# Shaping a minibinder against a DUF4189 protein

The target was a DUF4189 domain-containing protein from Hyphomicrobiales, possibly represented by a single domain. Its site comprised two strands rich in aromatic residues, bordered by helices and loops bearing charged side chains.

Target sequence: MLINPRLSIPLLAVLAGLTIASNAADLVAPSPPPAPANEEKGIWGAIAYSPGDGRHGFFWGADKRQEAEDIALKHCENADGKGCRVVEVFRNHRHWDDDDGTGFPYEHCAALSVGKSRGAATPFWGAASATTRREAEDKATAQCGGGKKECKIREWVCT

Starting minibinder, 63 residues: MESIEERIERKARRLEEVFEKIIRELEQIKEKAEDEDEFLAYLQSEKGQKEIEENIKVMAKDV

Structure prediction before any mutation:
């Protein structure tokens, strides 16, 4: 299966759009209104985690931050998590909403890494997001404490 | 005022985005599965179908 056919096709079409947008932007006055709230831009995802019982949930593809958070929590609770909380929320660039004409990858990824118990059933853990899956996993594992804490990726998700 | 042609183009871009999200979801599910059999079992399960249906409803909201 093709990894992402839109990346191949839009890259060829994007060249026509770049020259127009960049020149116009340079001449615009510097004082635009504040950007819309970040939770309303991009395509959103989230990971929820319940450290006490090790359940988790995730989602991506939401149009709003709150939707991604709510669905990730719902999935964690559906998996019988009793202390679910959002541990990472992230977004990409939405093609039609952010239209910079580039067609660049809309991938942004998050990961949850879980290590050995530190007592009372609460393990070491970490969560992070990054432009690539590998970066997100590495950052989450570092926050978890790395190999010394026996950290392993529990979940990853990309937008 | 949005022309008929502009409306068609806007809806086509929205549908393309939704289709891309669905394909990407299936690719991630397949990548997370241990093998093809696990992937297909998830797709056929009540849990898998419910989760995918819910995700698609969110991804296609306002279409």
């Amino acid at each position: 299966m093709l990894i992402n056919p839109r990346l191949s096709i839009p890259l060829l079409a994007v060249l026509a759009g770049l020259t127009i947008a960049s020149n116009a932007a340079d001449l615009v006055a510097p004082s635009p209104p504040p950007a819309p709230a970040n939770e309303e831009k991009g395509i959103w995802g989230a990971i929820a985690y319940s450290p006490g019982d090790g359940r988790h949930g995730f989602f991506w593809g939401a149009d709003k931050r709150q939707e991604a958070e709510d669905i990730a929590l719902k999935h964690c609770e559906n998996a019988d998590g009793k202390g679910c909380r959002v541990v990472e929320v992230f977004r990409n660039h939405r093609h039609w909403d952010d239209d910079d004409g580039t067609g660049f990858p809309y991938e942004h990824c998050a990961a949850l890494s879980v290590g050995k118990s530190r007592g009372a059933a609460t393990p070491f853990w970490g969560a992070a997001s990054a432009t690539t899956r590998r970066e997100a996993e590495d950052k989450a594992t570092a926050q978890c404490g790395g190999g010394k804490k026996e950290c392993k990726i529990r979940e990853w998700v990309c937008t | 005022m949005e022309s008929i042609e502009e409306r068609i183009e806007r809806k086509a871009r929205r549908l393309e985005e939704v289709f891309e999200k669905i394909i990407r979801e299936l690719e991630q599910i397949k990548e997370k599965a241990e093998d093809e059999d696990e992937f297909l079992a998830y797709l056929q399960s009540e849990k898998g179908q419910k989760e995918i249906e819910e995700n698609i409803k969110v991804m296609a909201k306002d279409v």

The binder's first helix lay against target Trp60, Trp156 and Cys158, and its third against target Phe59 and Ile71. All structures and binding effects were computed rather than measured, and may be mistaken. Each step was made on the running best, initially the starting design.

## Step 1: E51R and N55D

In the binder's third helix, Glu51 had no steady partner, while Asn55 rested on target Phe59. Here E51R with N55D raised predicted binding greatly, and both were kept.

In a shifted pose, Arg51 lay against target Phe58 and His75, hydrogen-bonding to His75 and the Phe58 backbone. Asp55 stayed on Phe59 and also bonded to His75. These bonds probably helped, though neither replacement was tested alone.

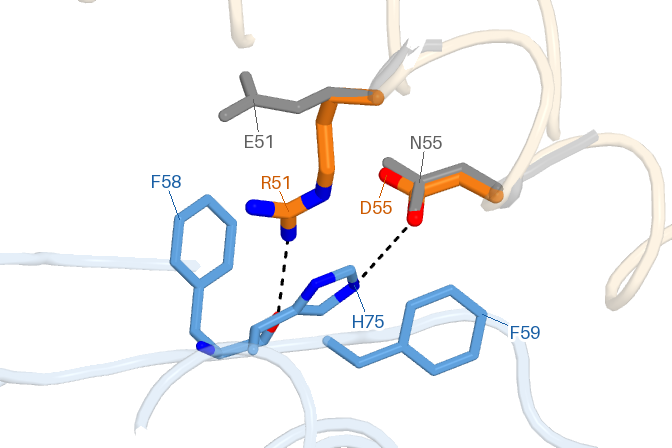
E51R and N55D beside target Phe58, Phe59 and His75, with old side chains gray, new ones orange and target residues blue. The close-ups each come from a single predicted structure, whose polar contacts are dashed; the text counts only contacts that most of the models share.

## Step 2: R24L and Q49E

Arg24, in the binder's first helix, touched target Trp60 and hydrogen-bonded to the Thr159 backbone; Gln49, in the third, made no lasting contact. Relative to the running best, R24L with Q49E was predicted to bind far worse and was discarded.

The pose moved, and Glu49 found no partner. Leu24 still met Trp60 but lost the hydrogen bond, a plausible cost of a purely hydrocarbon side chain.

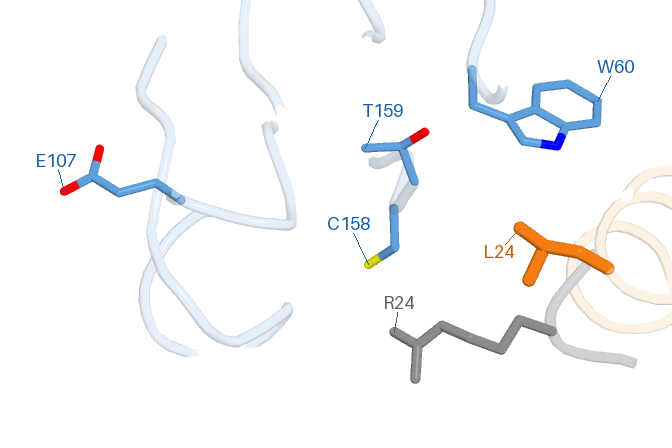
R24L beside target Trp60, Cys158 and Thr159.

## Step 3: R7M and R24H

Binder Arg24, which touched target Trp60 and Thr159, was replaced together with Arg7, a first-helix residue without steady contacts. Carrying R7M and R24H, the design was modelled as a stronger binder and became the running best.

Met7 made no steady contact at this stage. His24 nestled against target Trp60, Cys158 and Thr159, hydrogen-bonding to the backbone of the last two. Its ring may have suited the site by combining packing with polar bonding, although its contribution was not isolated.

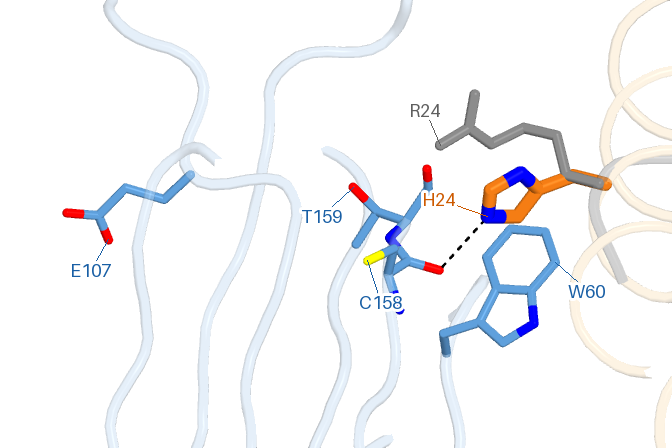
R24H beside target Trp60, Cys158 and Thr159.

## Step 4: D55L

Binder Asp55 rested on target Phe59. Grafting D55L onto the running best greatly loosened its predicted grip, so aspartate stayed.

The variant could not be placed reliably, leaving no contacts to interpret. Leucine may have been too bulky or nonpolar for a position near target His75.

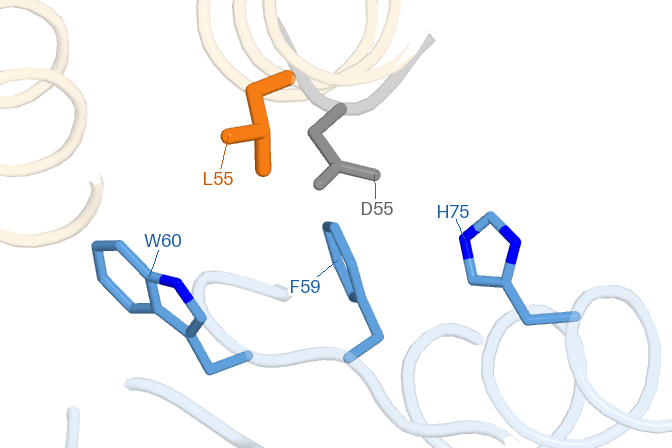
D55L with target Phe59, Trp60 and His75.

## Step 5: K21Q and E31F

In the binder's first helix, Lys21 touched target Ile43, Trp60 and Gly61, bonded to the Gly61 backbone and paired with Asp63, despite the like charge of Arg94 nearby. Binder Glu31 paired with target Arg133 and touched Trp156. Predicted binding under K21Q and E31F was severely impaired, and both were dropped.

No dependable pose emerged. Removing the charges behind the salt bridges was a likely cause, but either replacement could have dominated.

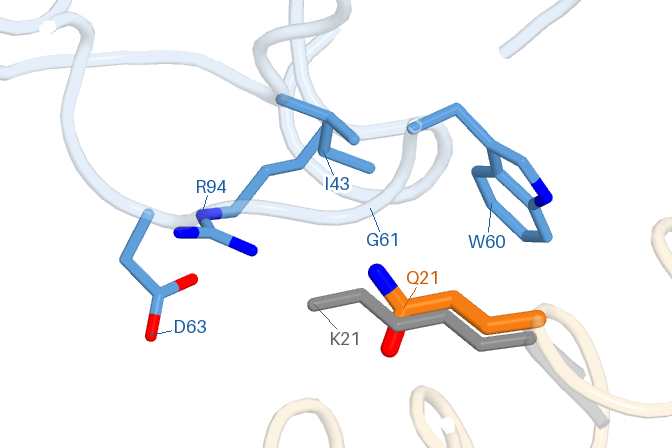
K21Q with target Ile43, Trp60, Gly61, Asp63 and Arg94.

## Step 6: K61I

Lys61, in the binder's terminal loop, formed salt bridges with target Asp63 and Glu67. The K61I variant was expected to bind less tightly than the running best and was set aside.

Ile61 only grazed Glu67, suggesting that this acidic patch preferred a long, positively charged partner.

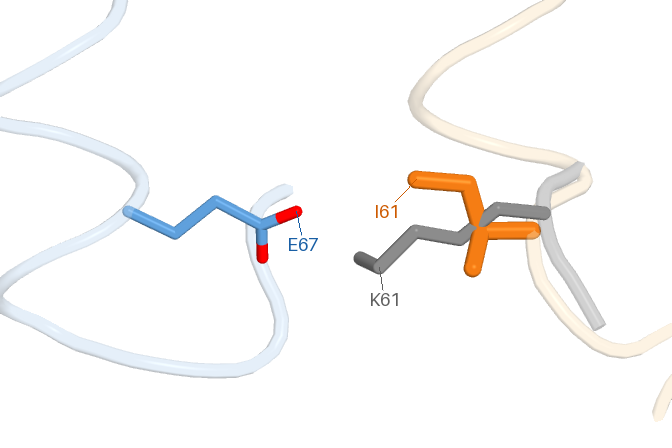
K61I beside target Glu67.

## Step 7: H24L

Binder His24 touched target Trp60 and bonded to the backbone of Cys158 and Thr159. Here H24L sharply lowered computed binding, and histidine was retained.

Leu24 kept only the Trp60 contact. This lone replacement supported the reading of step 2: hydrophobic packing apparently could not substitute for bonds to the target's C-terminal backbone.

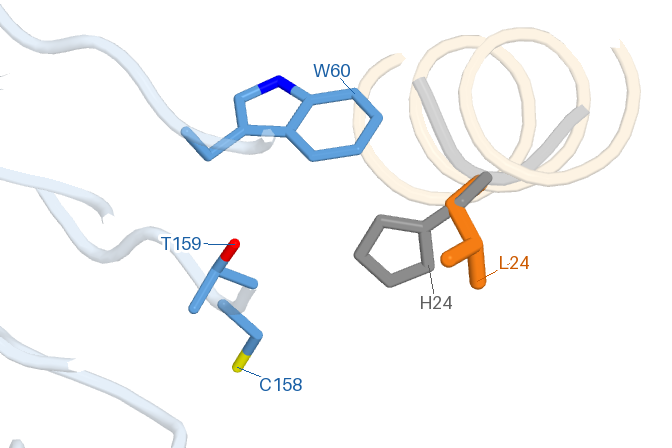
H24L beside target Trp60, Cys158 and Thr159.

## Step 8: E25M

Glu25, in the binder's first helix, leaned on target Trp60. Relative to the running best, the E25M variant was predicted to bind about equally well and was not adopted.

Met25 had no steady partner. Binder Met59 also lost touch with Trp60, while Asp55 gained a hydrogen bond to target His75. The glutamate's contact therefore seemed dispensable, or its loss was offset.

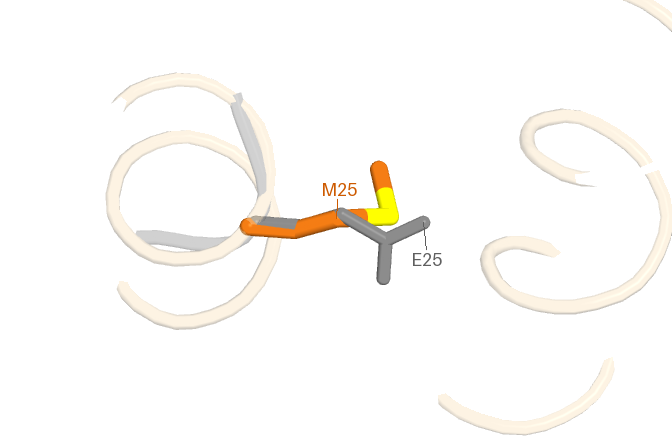
E25M, with no target residue near enough to be drawn.

## Step 9: K32F

Lys32, in the binder's first helix, paired with target Glu155, lay against Trp156 and bonded to its backbone. Carrying K32F, the design was modelled as a much weaker binder and was rejected.

Its position on the target was uncertain. A phenyl ring offers neither charge nor a hydrogen-bond donor, which probably outweighed any aromatic packing.

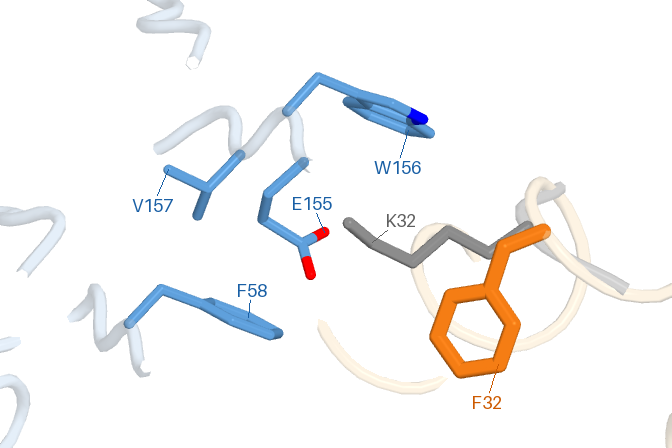
K32F with target Phe58, Glu155, Trp156 and Val157.

## Step 10: R51P

Binder Arg51 touched and hydrogen-bonded to target Phe58 and His75. Introducing R51P greatly loosened the computed grip, so arginine remained.

Pro51 made no steady contact, although binder Asp55 gained a bond to His75. Proline lacks arginine's reach and, having no backbone NH, may also have disturbed the helix.

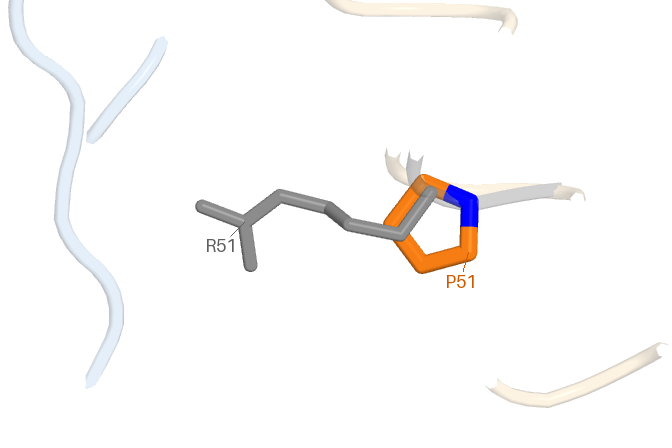
R51P, with no target residue near enough to be drawn.

## Step 11: D55T

Binder Asp55 sat against target Phe59. Predicted binding under D55T was impaired, and the replacement was dropped.

Thr55 still met Phe59, and binder Glu54 gained polar contacts with target Lys74 and His75. However, binder Arg51 lost its bond to His75, while Lys21 and Met59 lost their packing against target Gly61 and Phe59, respectively. Threonine, β-branched and less suited to helices, may have unsettled the surrounding interface.

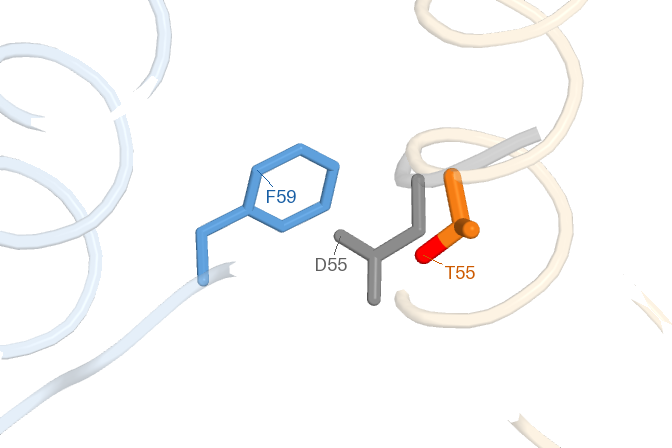
D55T beside target Phe59.

## Step 12: R51F

Binder Arg51 supplied both packing and hydrogen bonds at target Phe58 and His75. The R51F variant was expected to bind far less tightly and was discarded.

Phe51 touched the same residues but bonded to neither, implying that arginine's polar tip mattered beyond its bulk.

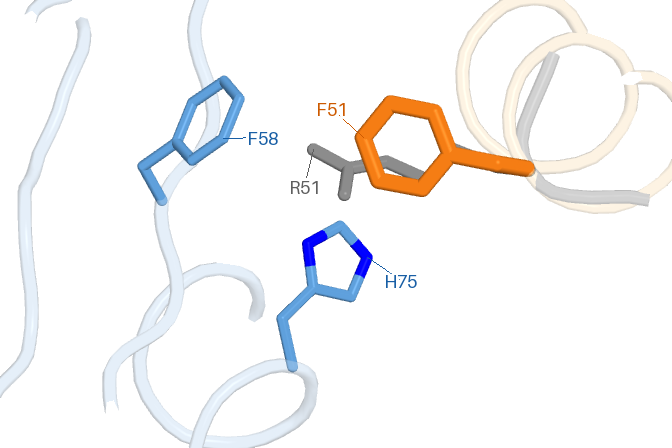
R51F beside target Phe58 and His75.

## Step 13: M59W

Met59, in the binder's third helix, lay against target Phe59 and Trp60. Here M59W raised predicted binding and joined the running best.

Trp59 kept both contacts and added a hydrogen bond to the Trp60 backbone. Elsewhere, binder Glu31 gained packing against target Arg133, but Lys21 lost its salt bridge to target Asp63, Arg51 its bond to target His75, and Val58 its contact with target Glu67. The indole's broad face and NH donor apparently outweighed these losses.

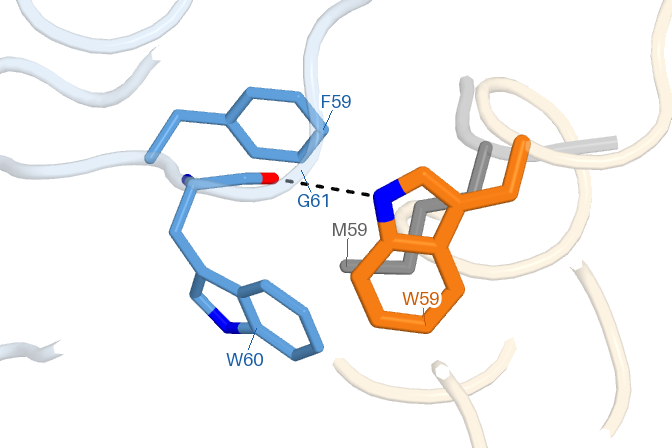
M59W beside target Phe59, Trp60 and Gly61.

## Step 14: L40F

Leu40, in the binder's second helix, touched target Leu7. Relative to the running best, the L40F variant was predicted to bind much the same, so leucine stayed.

The pose shifted and Phe40 met target Leu2 instead, seemingly an even trade of hydrophobic contacts.

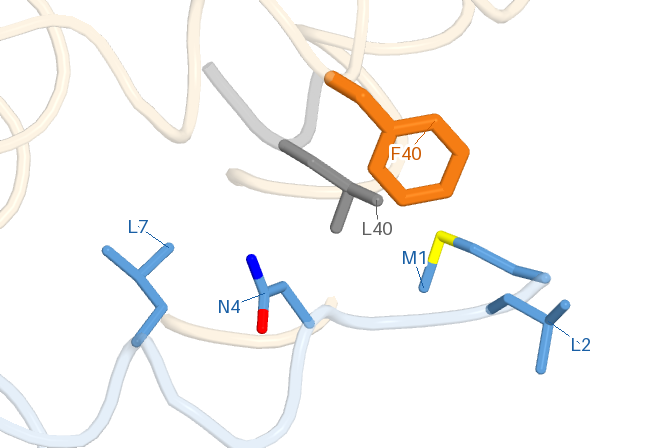
L40F beside target Met1, Leu2, Asn4 and Leu7.

## Step 15: E25V and I56G

Binder Glu25 rested on target Trp60, while third-helix Ile56 merely brushed target Val14. Carrying E25V and I56G, the design was modelled as a far weaker binder and was abandoned.

In an altered pose, Val25 still touched Trp60, Gly56 had no steady partner, and binder Arg51 and Asp55 gained bonds to target His75. These contacts did not explain the decline. Glycine and valine may instead have destabilized the binder's helices.

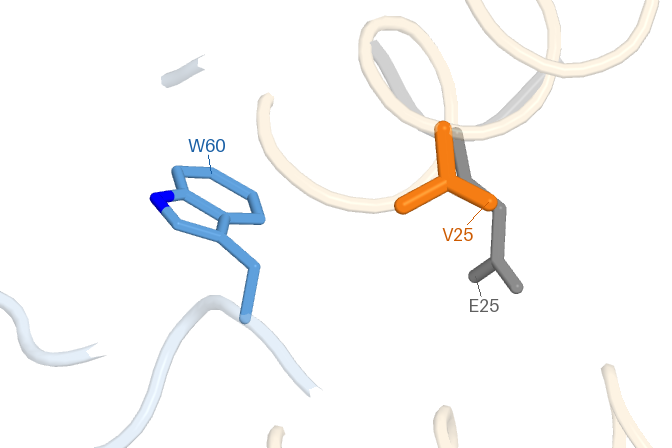
E25V beside target Trp60.

## Step 16: Q28L and R51W

Gln28, in the binder's first helix, touched target Trp156 and Cys158, bonding to the latter's backbone. Binder Arg51 touched target His75 and bonded to the Phe58 backbone. Grafting Q28L and R51W onto the running best greatly loosened its predicted grip, and neither was kept.

No trustworthy pose was found. Both replacements removed side chains that had bonded to target backbone, a possible explanation.

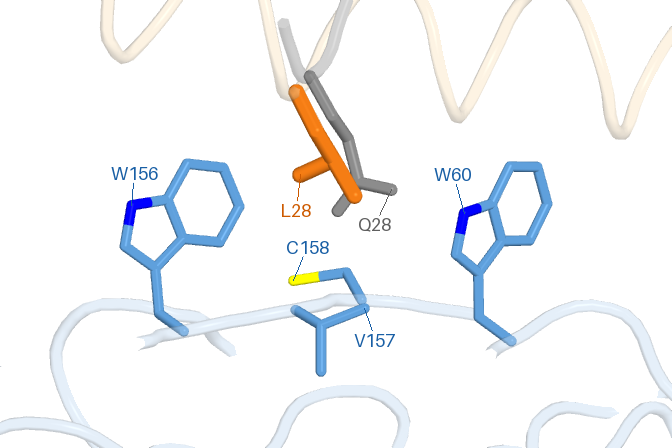
Q28L with target Trp60, Trp156, Val157 and Cys158.

## Step 17: L40A and R51H

Binder Leu40 met target Leu7, and binder Arg51 engaged target Phe58 and His75. Computed binding under L40A and R51H was impaired, leaving the running best unchanged.

The binder shifted, Ala40 lost contact, and His51 only skimmed Phe58. Both side chains were probably too short, though their effects could not be separated.

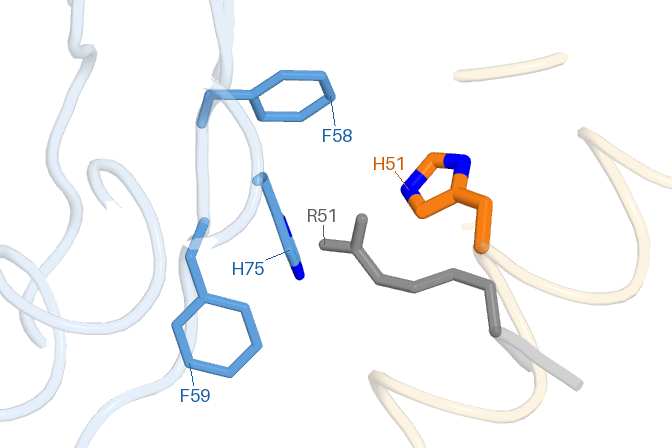
R51H beside target Phe58, Phe59 and His75.

## Step 18: E25K and Q28K

Binder Glu25 touched target Trp60, while Gln28 met target Trp156 and bonded to the Cys158 backbone. The variant with E25K and Q28K was expected to bind far less tightly and was rejected.

In a shifted pose, Lys25 kept the Trp60 contact. Lys28 left Cys158 to touch target Phe58, pair with Glu155 and bond to the Trp156 backbone, a bond that binder Lys32 lost. Despite some contacts gained elsewhere, Lys28 may have competed with Lys32 for the same partners; Lys25 could also have contributed.

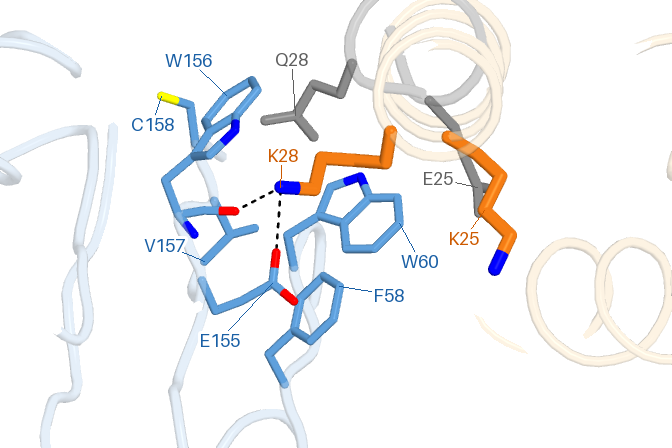
E25K and Q28K beside target Phe58, Trp60, Glu155, Trp156 and Cys158.

## The resulting design

The overall best came from step 13. It carried R7M, R24H, E51R, N55D and M59W, and was predicted to bind far better than the start. In its confidently modelled interface, Met7 touched target Leu27, and His24 retained its bond to target Cys158 but not to Thr159.

Final sequence: MESIEEMIERKARRLEEVFEKIIHELEQIKEKAEDEDEFLAYLQSEKGQKRIEEDIKVWAKDV

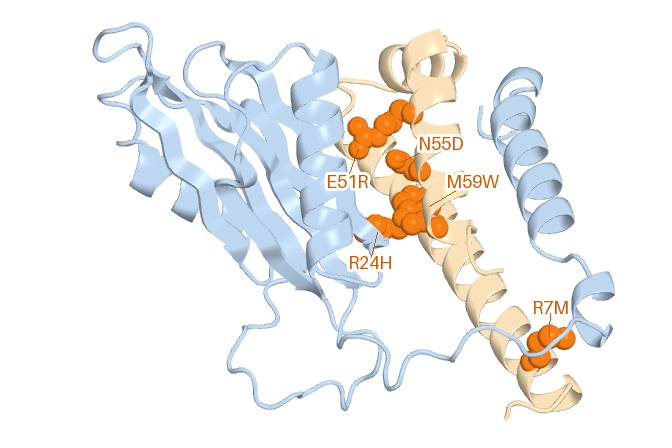
The final complex, with the target pale blue, the binder pale orange and side chains that differ from the start as orange spheres.

## What this target wanted

The predictions favored side chains that lay against the target's aromatic strands while hydrogen-bonding to nearby backbone. Single replacements supported this for binder His24, Lys32, Arg51 and Trp59, which bonded to target Cys158, Trp156, Phe58 and Trp60, respectively. Binder Lys21 and Gln28 fitted the pattern but were replaced only alongside other residues.

The predictions also favored a small, acidic residue at binder position 55 and complementary charges around the site: Lys32 for target Glu155, Lys61 for target Glu67 and, less certainly, Glu31 for target Arg133. Binder positions 25 and 40 tolerated methionine and phenylalanine, respectively. The models disfavored trading a hydrogen bond or salt bridge for hydrophobic bulk, placing proline in a helix and, on evidence from paired replacements only, introducing helical glycine or crowding more lysines near binder Lys32.